The target was a metal-binding protein, or possibly one domain of it.

Target sequence: MKKQELIHLHGLLAEVRKQCEFWDEDIDLDAYEELGVKPTSIHKSKTDHKAAVFKLTDGITEPMDESESEPLAPTAD

Starting binder: SVERKARALREAVATATVLLRRGEATARDLEETIDLFLDLLREDPELAVRIGREFMREVMKDSKESLEIVIERLRSTVAND

Predicted structure:
Amino acid sequence: MKKQELIHLHGLLAEVRKQCEFWDEDIDLDAYEELGVKPTSIHKSKTDHKAAVFKLTDGITEPMDESESEPLAPTAD
Amino acid sequence: SVERKARALREAVATATVLLRRGEATARDLEETIDLFLDLLREDPELAVRIGREFMREVMKDSKESLEIVIERLRSTVAND
């Protein structure tokens, strides 16, 4: 995947993350924010943007799953 | 061509949207749409994201599970880079 493709994917995932924040404030974005790499950081490396994508996807999936699994409410999923 | 790939992705997004709204979308439907998105991303990243944004919006409206399928497919592709 070329750097420009990765930057555009990073931007799309950042938009998705913002929408998830409106629905679920349990998303853990500390690791993403500490990295300091944003979609507009065009001078940062491909490796930096790849790391940002991993942090974003981790934040979207891991905390939401963890929050739902313990303790489970008696309500439906 | 870019035009062919964009048409394929738009059609896949339209189909997936219908299936999502019916509660009938499968993991395969979502993953195939992502594969077409990635094919276009390699040739025209800006166009791919414009169309892909529409798809992501519909996925997020559907369920957390559908979003996780899509996100994991994207993550897997980046991991294999």
């Amino acid at each position: 995947m070329k750097k420009q493709e990765l930057i555009h994917l990073h931007g799309l995932l950042a938009e998705v993350r913002k929408q998830c924040e409106f629905w679920d404030e349990d998303i853990d974005l500390d690791a993403y924010e500490e990295l300091g790499v944003k979609p507009t950081s065009i001078h940062k490396s491909k490796t930096d943007h790849k790391a940002a994508v991993f942090k974003l996807t981790d934040g979207i999936t891991e905390p939401m799953d963890e929050s739902e699994s313990e303790p489970l409410a008696p309500t439906a999923d | 061509s870019v035009e062919r790939k964009a048409r394929a992705l738009r059609e896949a997004v339209a189909t997936a949207t219908v299936l999502l709204r019916r509660g009938e979308a499968t993991a395969r439907d979502l993953e195939e749409t992502i594969d077409l998105f990635l094919d276009l991303l390699r040739e025209d990243p800006e166009l791919a994201v414009r169309i892909g944004r529409e798809f992501m919006r519909e996925v997020m409206k559907d369920s957390k599970e559908s979003l996780e399928i899509v996100i994991e497919r994207l993550r897997s592709t980046v991991a294999n880079d």

All structures and outcomes were computed rather than measured, each effect resting on a score for the predicted interface.

## Round 1: position 42

The change p.Arg42Ser shortened a binder residue that lay against target Glu5. It was predicted to be neutral and was not kept. Serine only grazed Glu5, suggesting that the arginine contact contributed little.

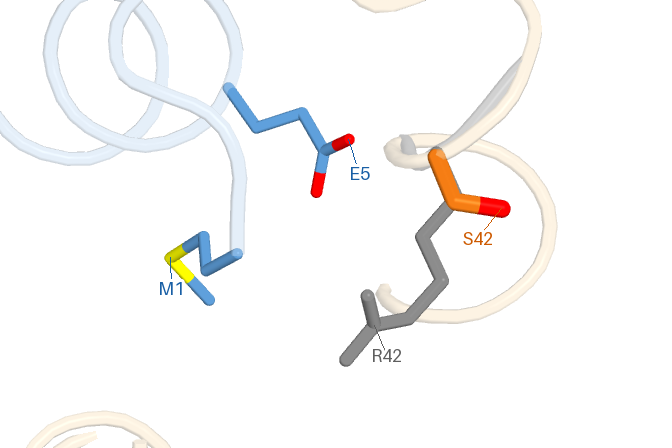
p.Arg42Ser beside target Met1 and Glu5, with the old side chain gray, the new one orange and target residues blue. In every panel, a dashed line is a polar contact in that particular model; the description keeps to bonds found in a majority of the models.

## Round 2: positions 42 and 78

Here p.Arg42Lys, beside target Glu5, accompanied p.Val78Tyr, where valine touched target Met1, Leu6, Lys50, Val53 and Phe54. The modelled interface deteriorated. Lysine scarcely reached Glu5. Tyrosine hydrogen-bonded to target Thr57, but binder Arg75 lost that bond and binder Leu74 left target Leu9, possibly crowded by the ring.

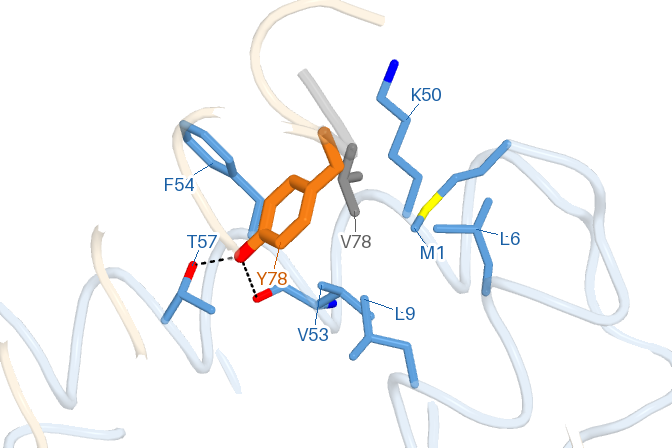
p.Val78Tyr among target Met1, Leu9, Val53, Phe54 and Thr57.

## Round 3: positions 64 and 71

The change p.Lys64Val removed a salt bridge to target Asp65, while p.Ile71Gln replaced a residue contacting target Thr57, Ile60 and Thr61. The pair was far inferior by the score. The binder could not be placed reliably, perhaps because burying a polar amide was costly, although either change could have been responsible.

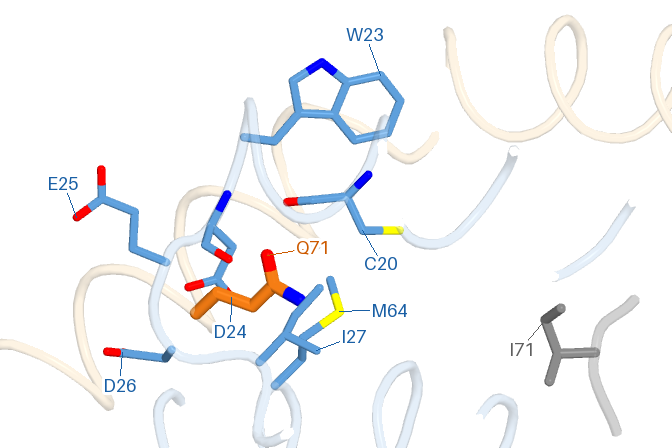
p.Ile71Gln overlaid on the parent's pose, with target Cys20, Trp23, Glu25 and Met64 drawn.

## Round 4: position 79

Binder Ala79, resting on target Phe54, was enlarged by p.Ala79Leu. The score stayed about level, and the parent sequence stood. Leucine also reached only Phe54, so its extra bulk apparently added little.

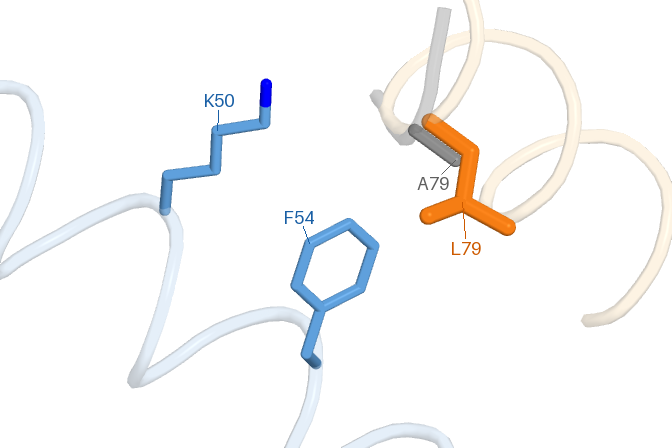
p.Ala79Leu near target Lys50 and Phe54.

## Round 5: positions 38 and 79

This round combined p.Leu38Thr, at a marginal contact with target Met1, and p.Ala79Phe, against target Phe54. Together they were predicted to be deleterious. Threonine held no stable contact, while phenylalanine stayed on Phe54. The binder shifted and its Arg75 lost target Thr57, a plausible cost attributable to neither change alone.

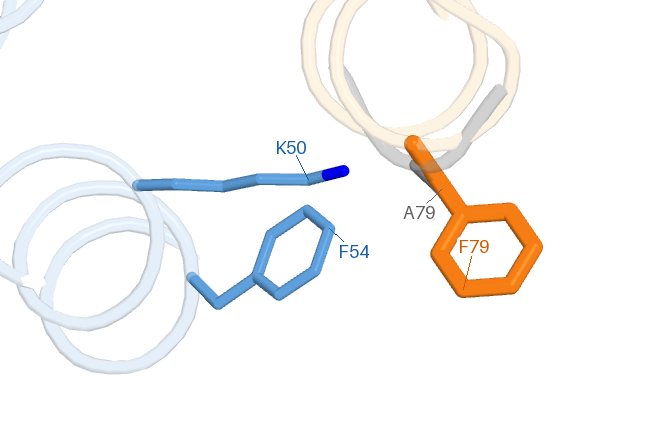
p.Ala79Phe near target Lys50 and Phe54.

## Round 6: positions 56 and 64

The change p.Met56Leu altered a contact with target Leu12 and Val16, and p.Lys64Asp reversed a charge beside target Met64 and Asp65. The modelled interface deteriorated sharply, leaving no dependable binding arrangement. Repulsion from Asp65 was a likely contributor, though losing methionine's reach may also have mattered.

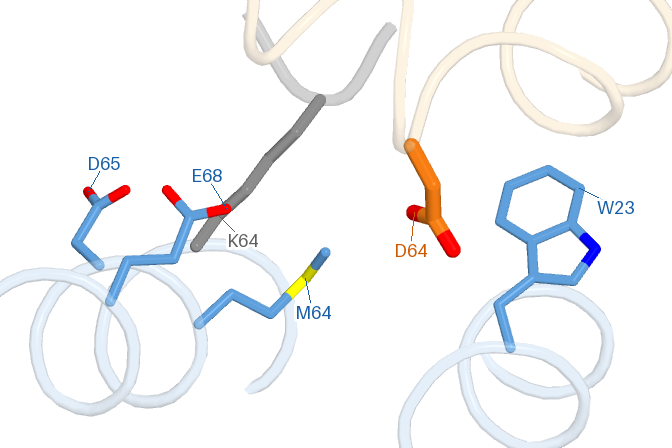
p.Lys64Asp overlaid on the parent's pose, with target Trp23, Met64, Asp65 and Glu68.

## Round 7: positions 71 and 72

Before p.Ile71Leu and p.Glu72Arg, the isoleucine touched target Thr57, Ile60 and Thr61, and the glutamate grazed Thr61. The variant was far superior by the score and became the parent sequence. Leucine kept the same partners, and arginine formed a salt bridge with target Asp65. Better fit and complementary charge may both have helped.

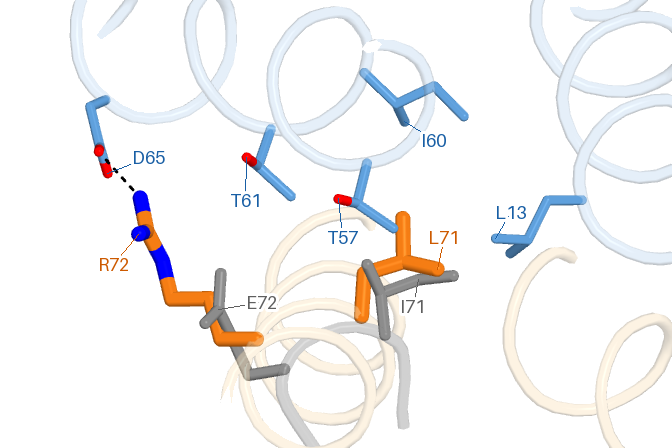
p.Ile71Leu and p.Glu72Arg facing target Thr57, Ile60, Thr61 and Asp65.

## Round 8: positions 67 and 71

Next, p.Leu67Phe enlarged a residue touching target Met64, while p.Leu71Ala trimmed the one on target Thr57, Ile60 and Thr61. The prediction was strongly deleterious. Alanine retained only Thr57, and binder Arg72 lost its salt bridge. Phenylalanine reached all three of Leu71's former partners, plus target Leu13 and Val16, but apparently could not compensate.

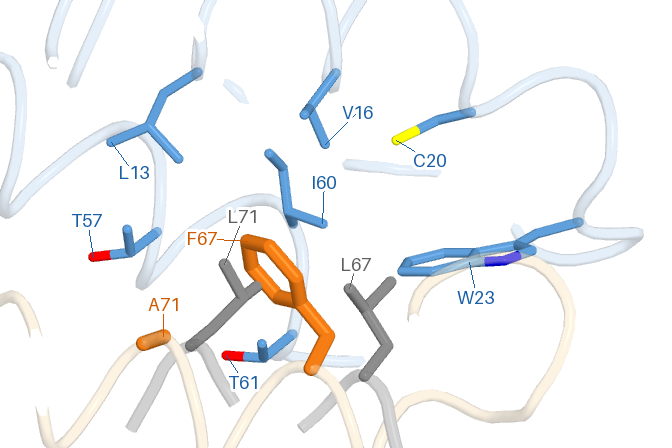
p.Leu67Phe and p.Leu71Ala among target Leu13, Val16, Thr57, Ile60 and Thr61.

## Round 9: positions 46 and 71

The change p.Glu46Gln, against target His8, came with p.Leu71Phe, against target Thr57, Ile60 and Thr61. The result was comparable by the score and was not adopted. Glutamine hardly met His8. Phenylalanine added target Leu13, but binder Arg72 lost its salt bridge, so gains and losses may have cancelled.

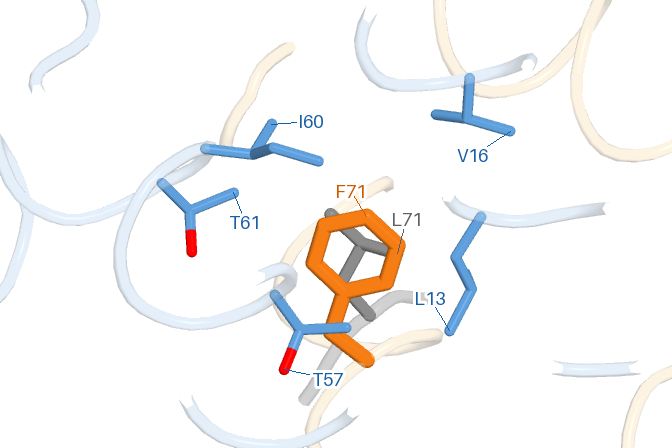
p.Leu71Phe among target Leu13, Thr57, Ile60 and Thr61.

## Round 10: positions 38 and 61

The changes p.Leu38Met and p.Lys61Leu replaced a leucine lacking stable contacts and a lysine that brushed target Trp23. The modelled interface improved, and both were carried forward. Methionine reached target Met1, leucine settled on Trp23, and binder Lys64 paired with target Glu25. Added nonpolar contact probably helped, though neither change was isolated.

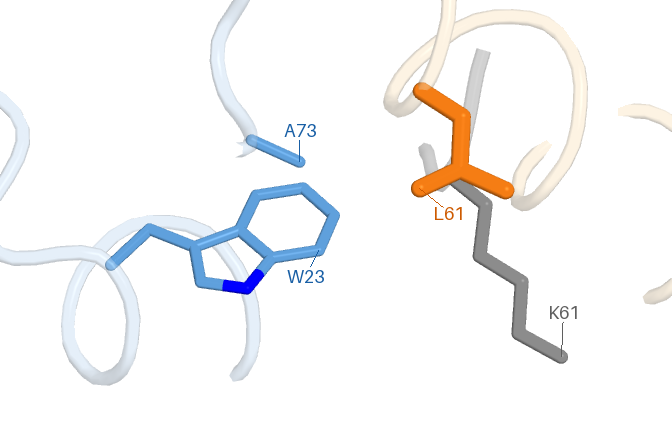
p.Lys61Leu near target Trp23 and Ala73.

## Round 11: positions 61 and 81

Here p.Leu61Arg, on target Trp23, joined p.Asp81Gln, where aspartate hydrogen-bonded to the backbone of target Met1. The pair was predicted to be neutral and was set aside. Arginine only skimmed Trp23, and glutamine touched Met1 without the bond, suggesting that neither original interaction was essential.

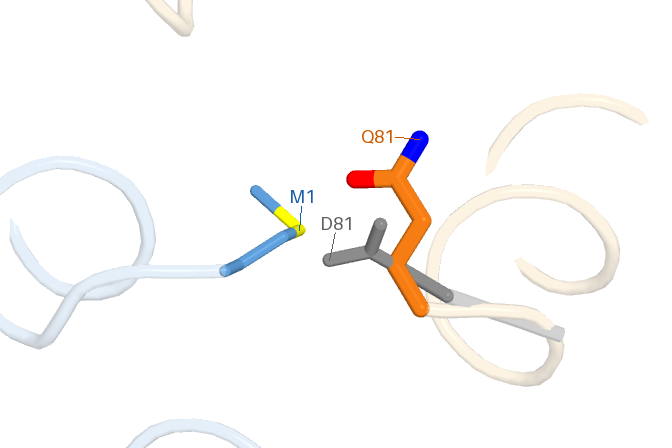
p.Asp81Gln beside target Met1.

## Round 12: position 81

Alone, p.Asp81Asn neutralized the side chain at that same contact with target Met1. The modelled interface held steady, and aspartate stayed. Asparagine bonded to Met1 backbone to backbone, so the side-chain charge seemed dispensable.

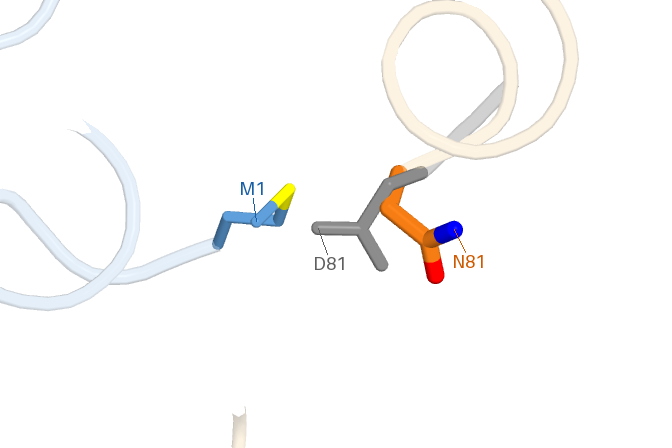
p.Asp81Asn beside target Met1.

## Round 13: positions 61 and 64

The change p.Leu61Ser, on target Trp23, accompanied p.Lys64His, where lysine touched target Glu25, Met64, Glu70 and Leu72. By the score, the variant roughly matched the parent sequence, which was retained. Serine scarcely met Trp23, and histidine kept only Met64 and Leu72. The contacts did not explain this tolerance.

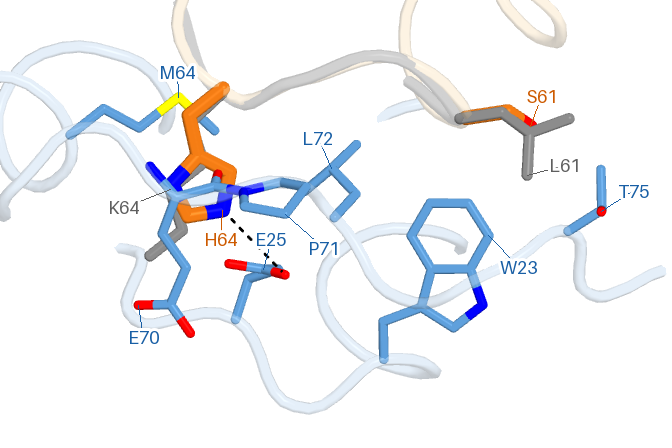
p.Lys64His and p.Leu61Ser near target Trp23, Glu25, Met64, Glu70 and Leu72.

## Round 14: position 71

The reversion p.Leu71Ile changed only the branching of the residue against target Thr57, Ile60 and Thr61. It was predicted to be deleterious. Isoleucine lost Ile60, and packing loosened elsewhere. Branching next to the backbone probably fitted less well, which supported a role for leucine in round 7.

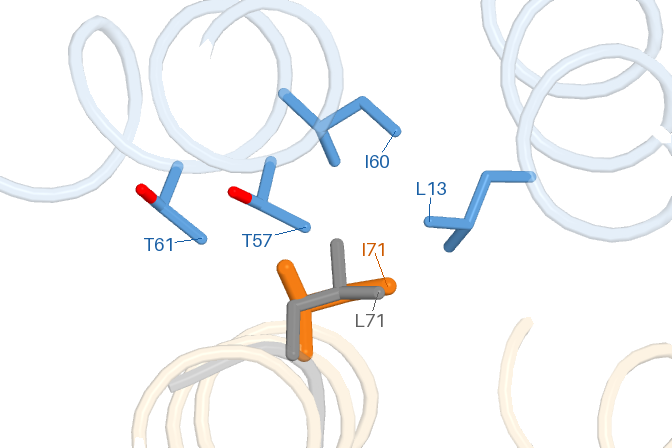
p.Leu71Ile among target Leu13, Thr57, Ile60 and Thr61.

## Round 15: positions 75 and 81

The change p.Arg75Trp replaced a residue lying on target Phe54 and salt-bridged to target Asp58, while p.Asp81Leu replaced one bonded to target Met1. The variant was inferior by the score. Tryptophan kept Phe54 but offered Asp58 only a hydrogen bond, and leucine touched Met1 without bonding. Since position 81 had tolerated other changes, the lost charge pair seemed the likelier cause.

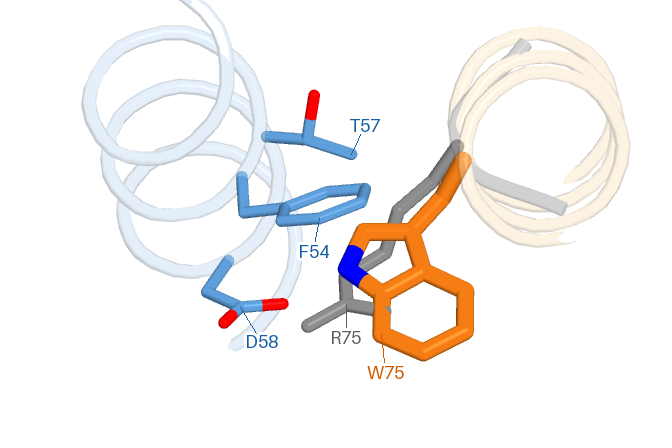
p.Arg75Trp facing target Phe54, Thr57 and Asp58.

## Round 16: position 68

Binder Glu68 touched target Thr61 and Met64, close to target Asp65 and Glu68. Reversing its charge with p.Glu68Lys was predicted to be beneficial, and the change entered the parent sequence. Lysine preserved the packing and formed a salt bridge with Asp65, presumably turning repulsion into attraction.

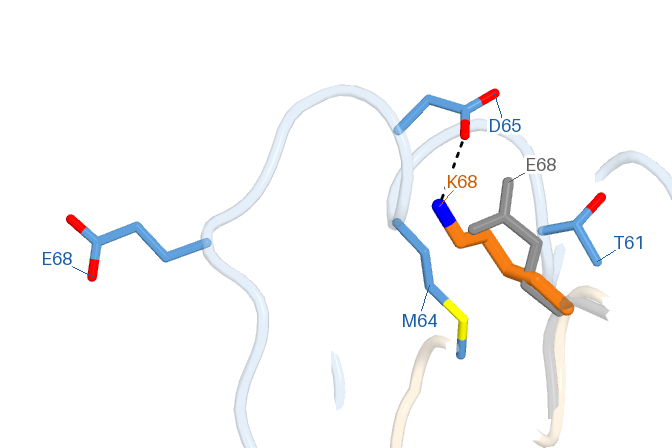
p.Glu68Lys facing target Thr61, Met64, Asp65 and Glu68.

## Round 17: positions 53 and 62

This round paired p.Arg53His, at a salt bridge with target Glu15, and p.Asp62Trp, at a faint contact with target Pro71. The prediction was neutral, and neither was kept. Histidine moved onto target Leu12, perhaps offsetting the lost bridge, while tryptophan found no lasting partner.

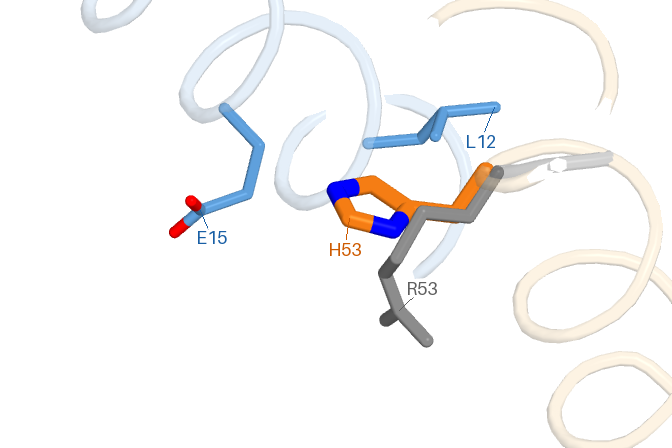
p.Arg53His near target Leu12 and Glu15.

## Round 18: positions 64 and 71

The change p.Lys64Ile replaced the partner of target Glu25, Met64, Glu70 and Leu72, and p.Leu71Met that of target Thr57, Ile60 and Thr61. The modelled interface deteriorated. Isoleucine gained target Ser67 but lost the Glu25 salt bridge and a backbone hydrogen bond with Glu70. Methionine traded Thr57 for target Leu13. Either rearrangement could have accounted for the decline.

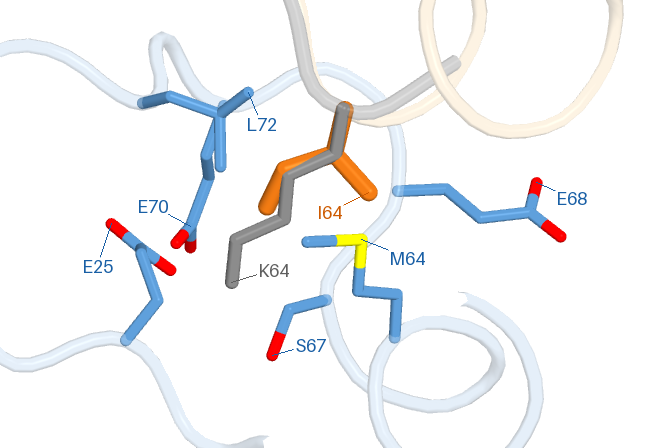
p.Lys64Ile among target Glu25, Met64, Ser67, Glu70 and Leu72.

## What the predictions favor

The best design was that of round 16, far superior to the start by the score. It carried p.Leu38Met, p.Lys61Leu, p.Glu68Lys, p.Ile71Leu and p.Glu72Arg.

Final binder: SVERKARALREAVATATVLLRRGEATARDLEETIDLFMDLLREDPELAVRIGREFMREVMLDSKESLKIVLRRLRSTVAND

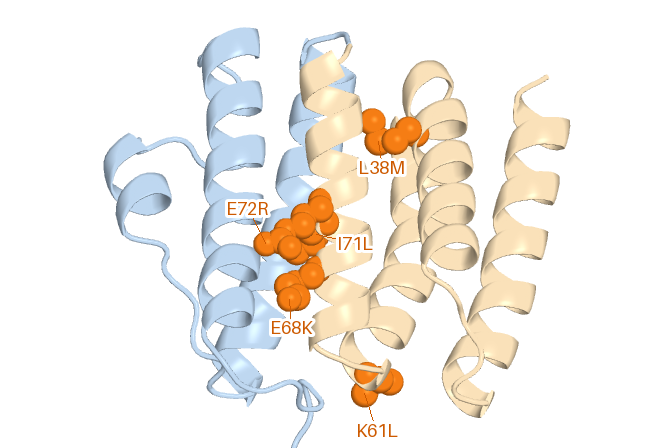
The final complex, with the target pale blue, the binder pale orange and side chains differing from the start as orange spheres.

The predictions favor a nonpolar core bordered by positive charge. Binder position 71 suits leucine against target Thr57, Ile60 and Thr61, with phenylalanine tolerated in one pairing. Binder Phe37, Val49, Met56, Met60 and Leu74 cover target Leu9, Leu12 and Val16, while binder Met38 and Leu61 extend the packing to target Met1 and Trp23. Basic side chains are favored at binder positions 68 and 72, facing target Asp65, and at 75, facing target Asp58. Binder positions 42, 61 and 81 appear permissive.

The predictions argue against glutamate at binder position 68 and isoleucine at 71. Less certainly, because the changes came in pairs, they also disfavor small or polar residues at 71, aromatic rings at 75, 78 or 79, and acidic or beta-branched residues at 64.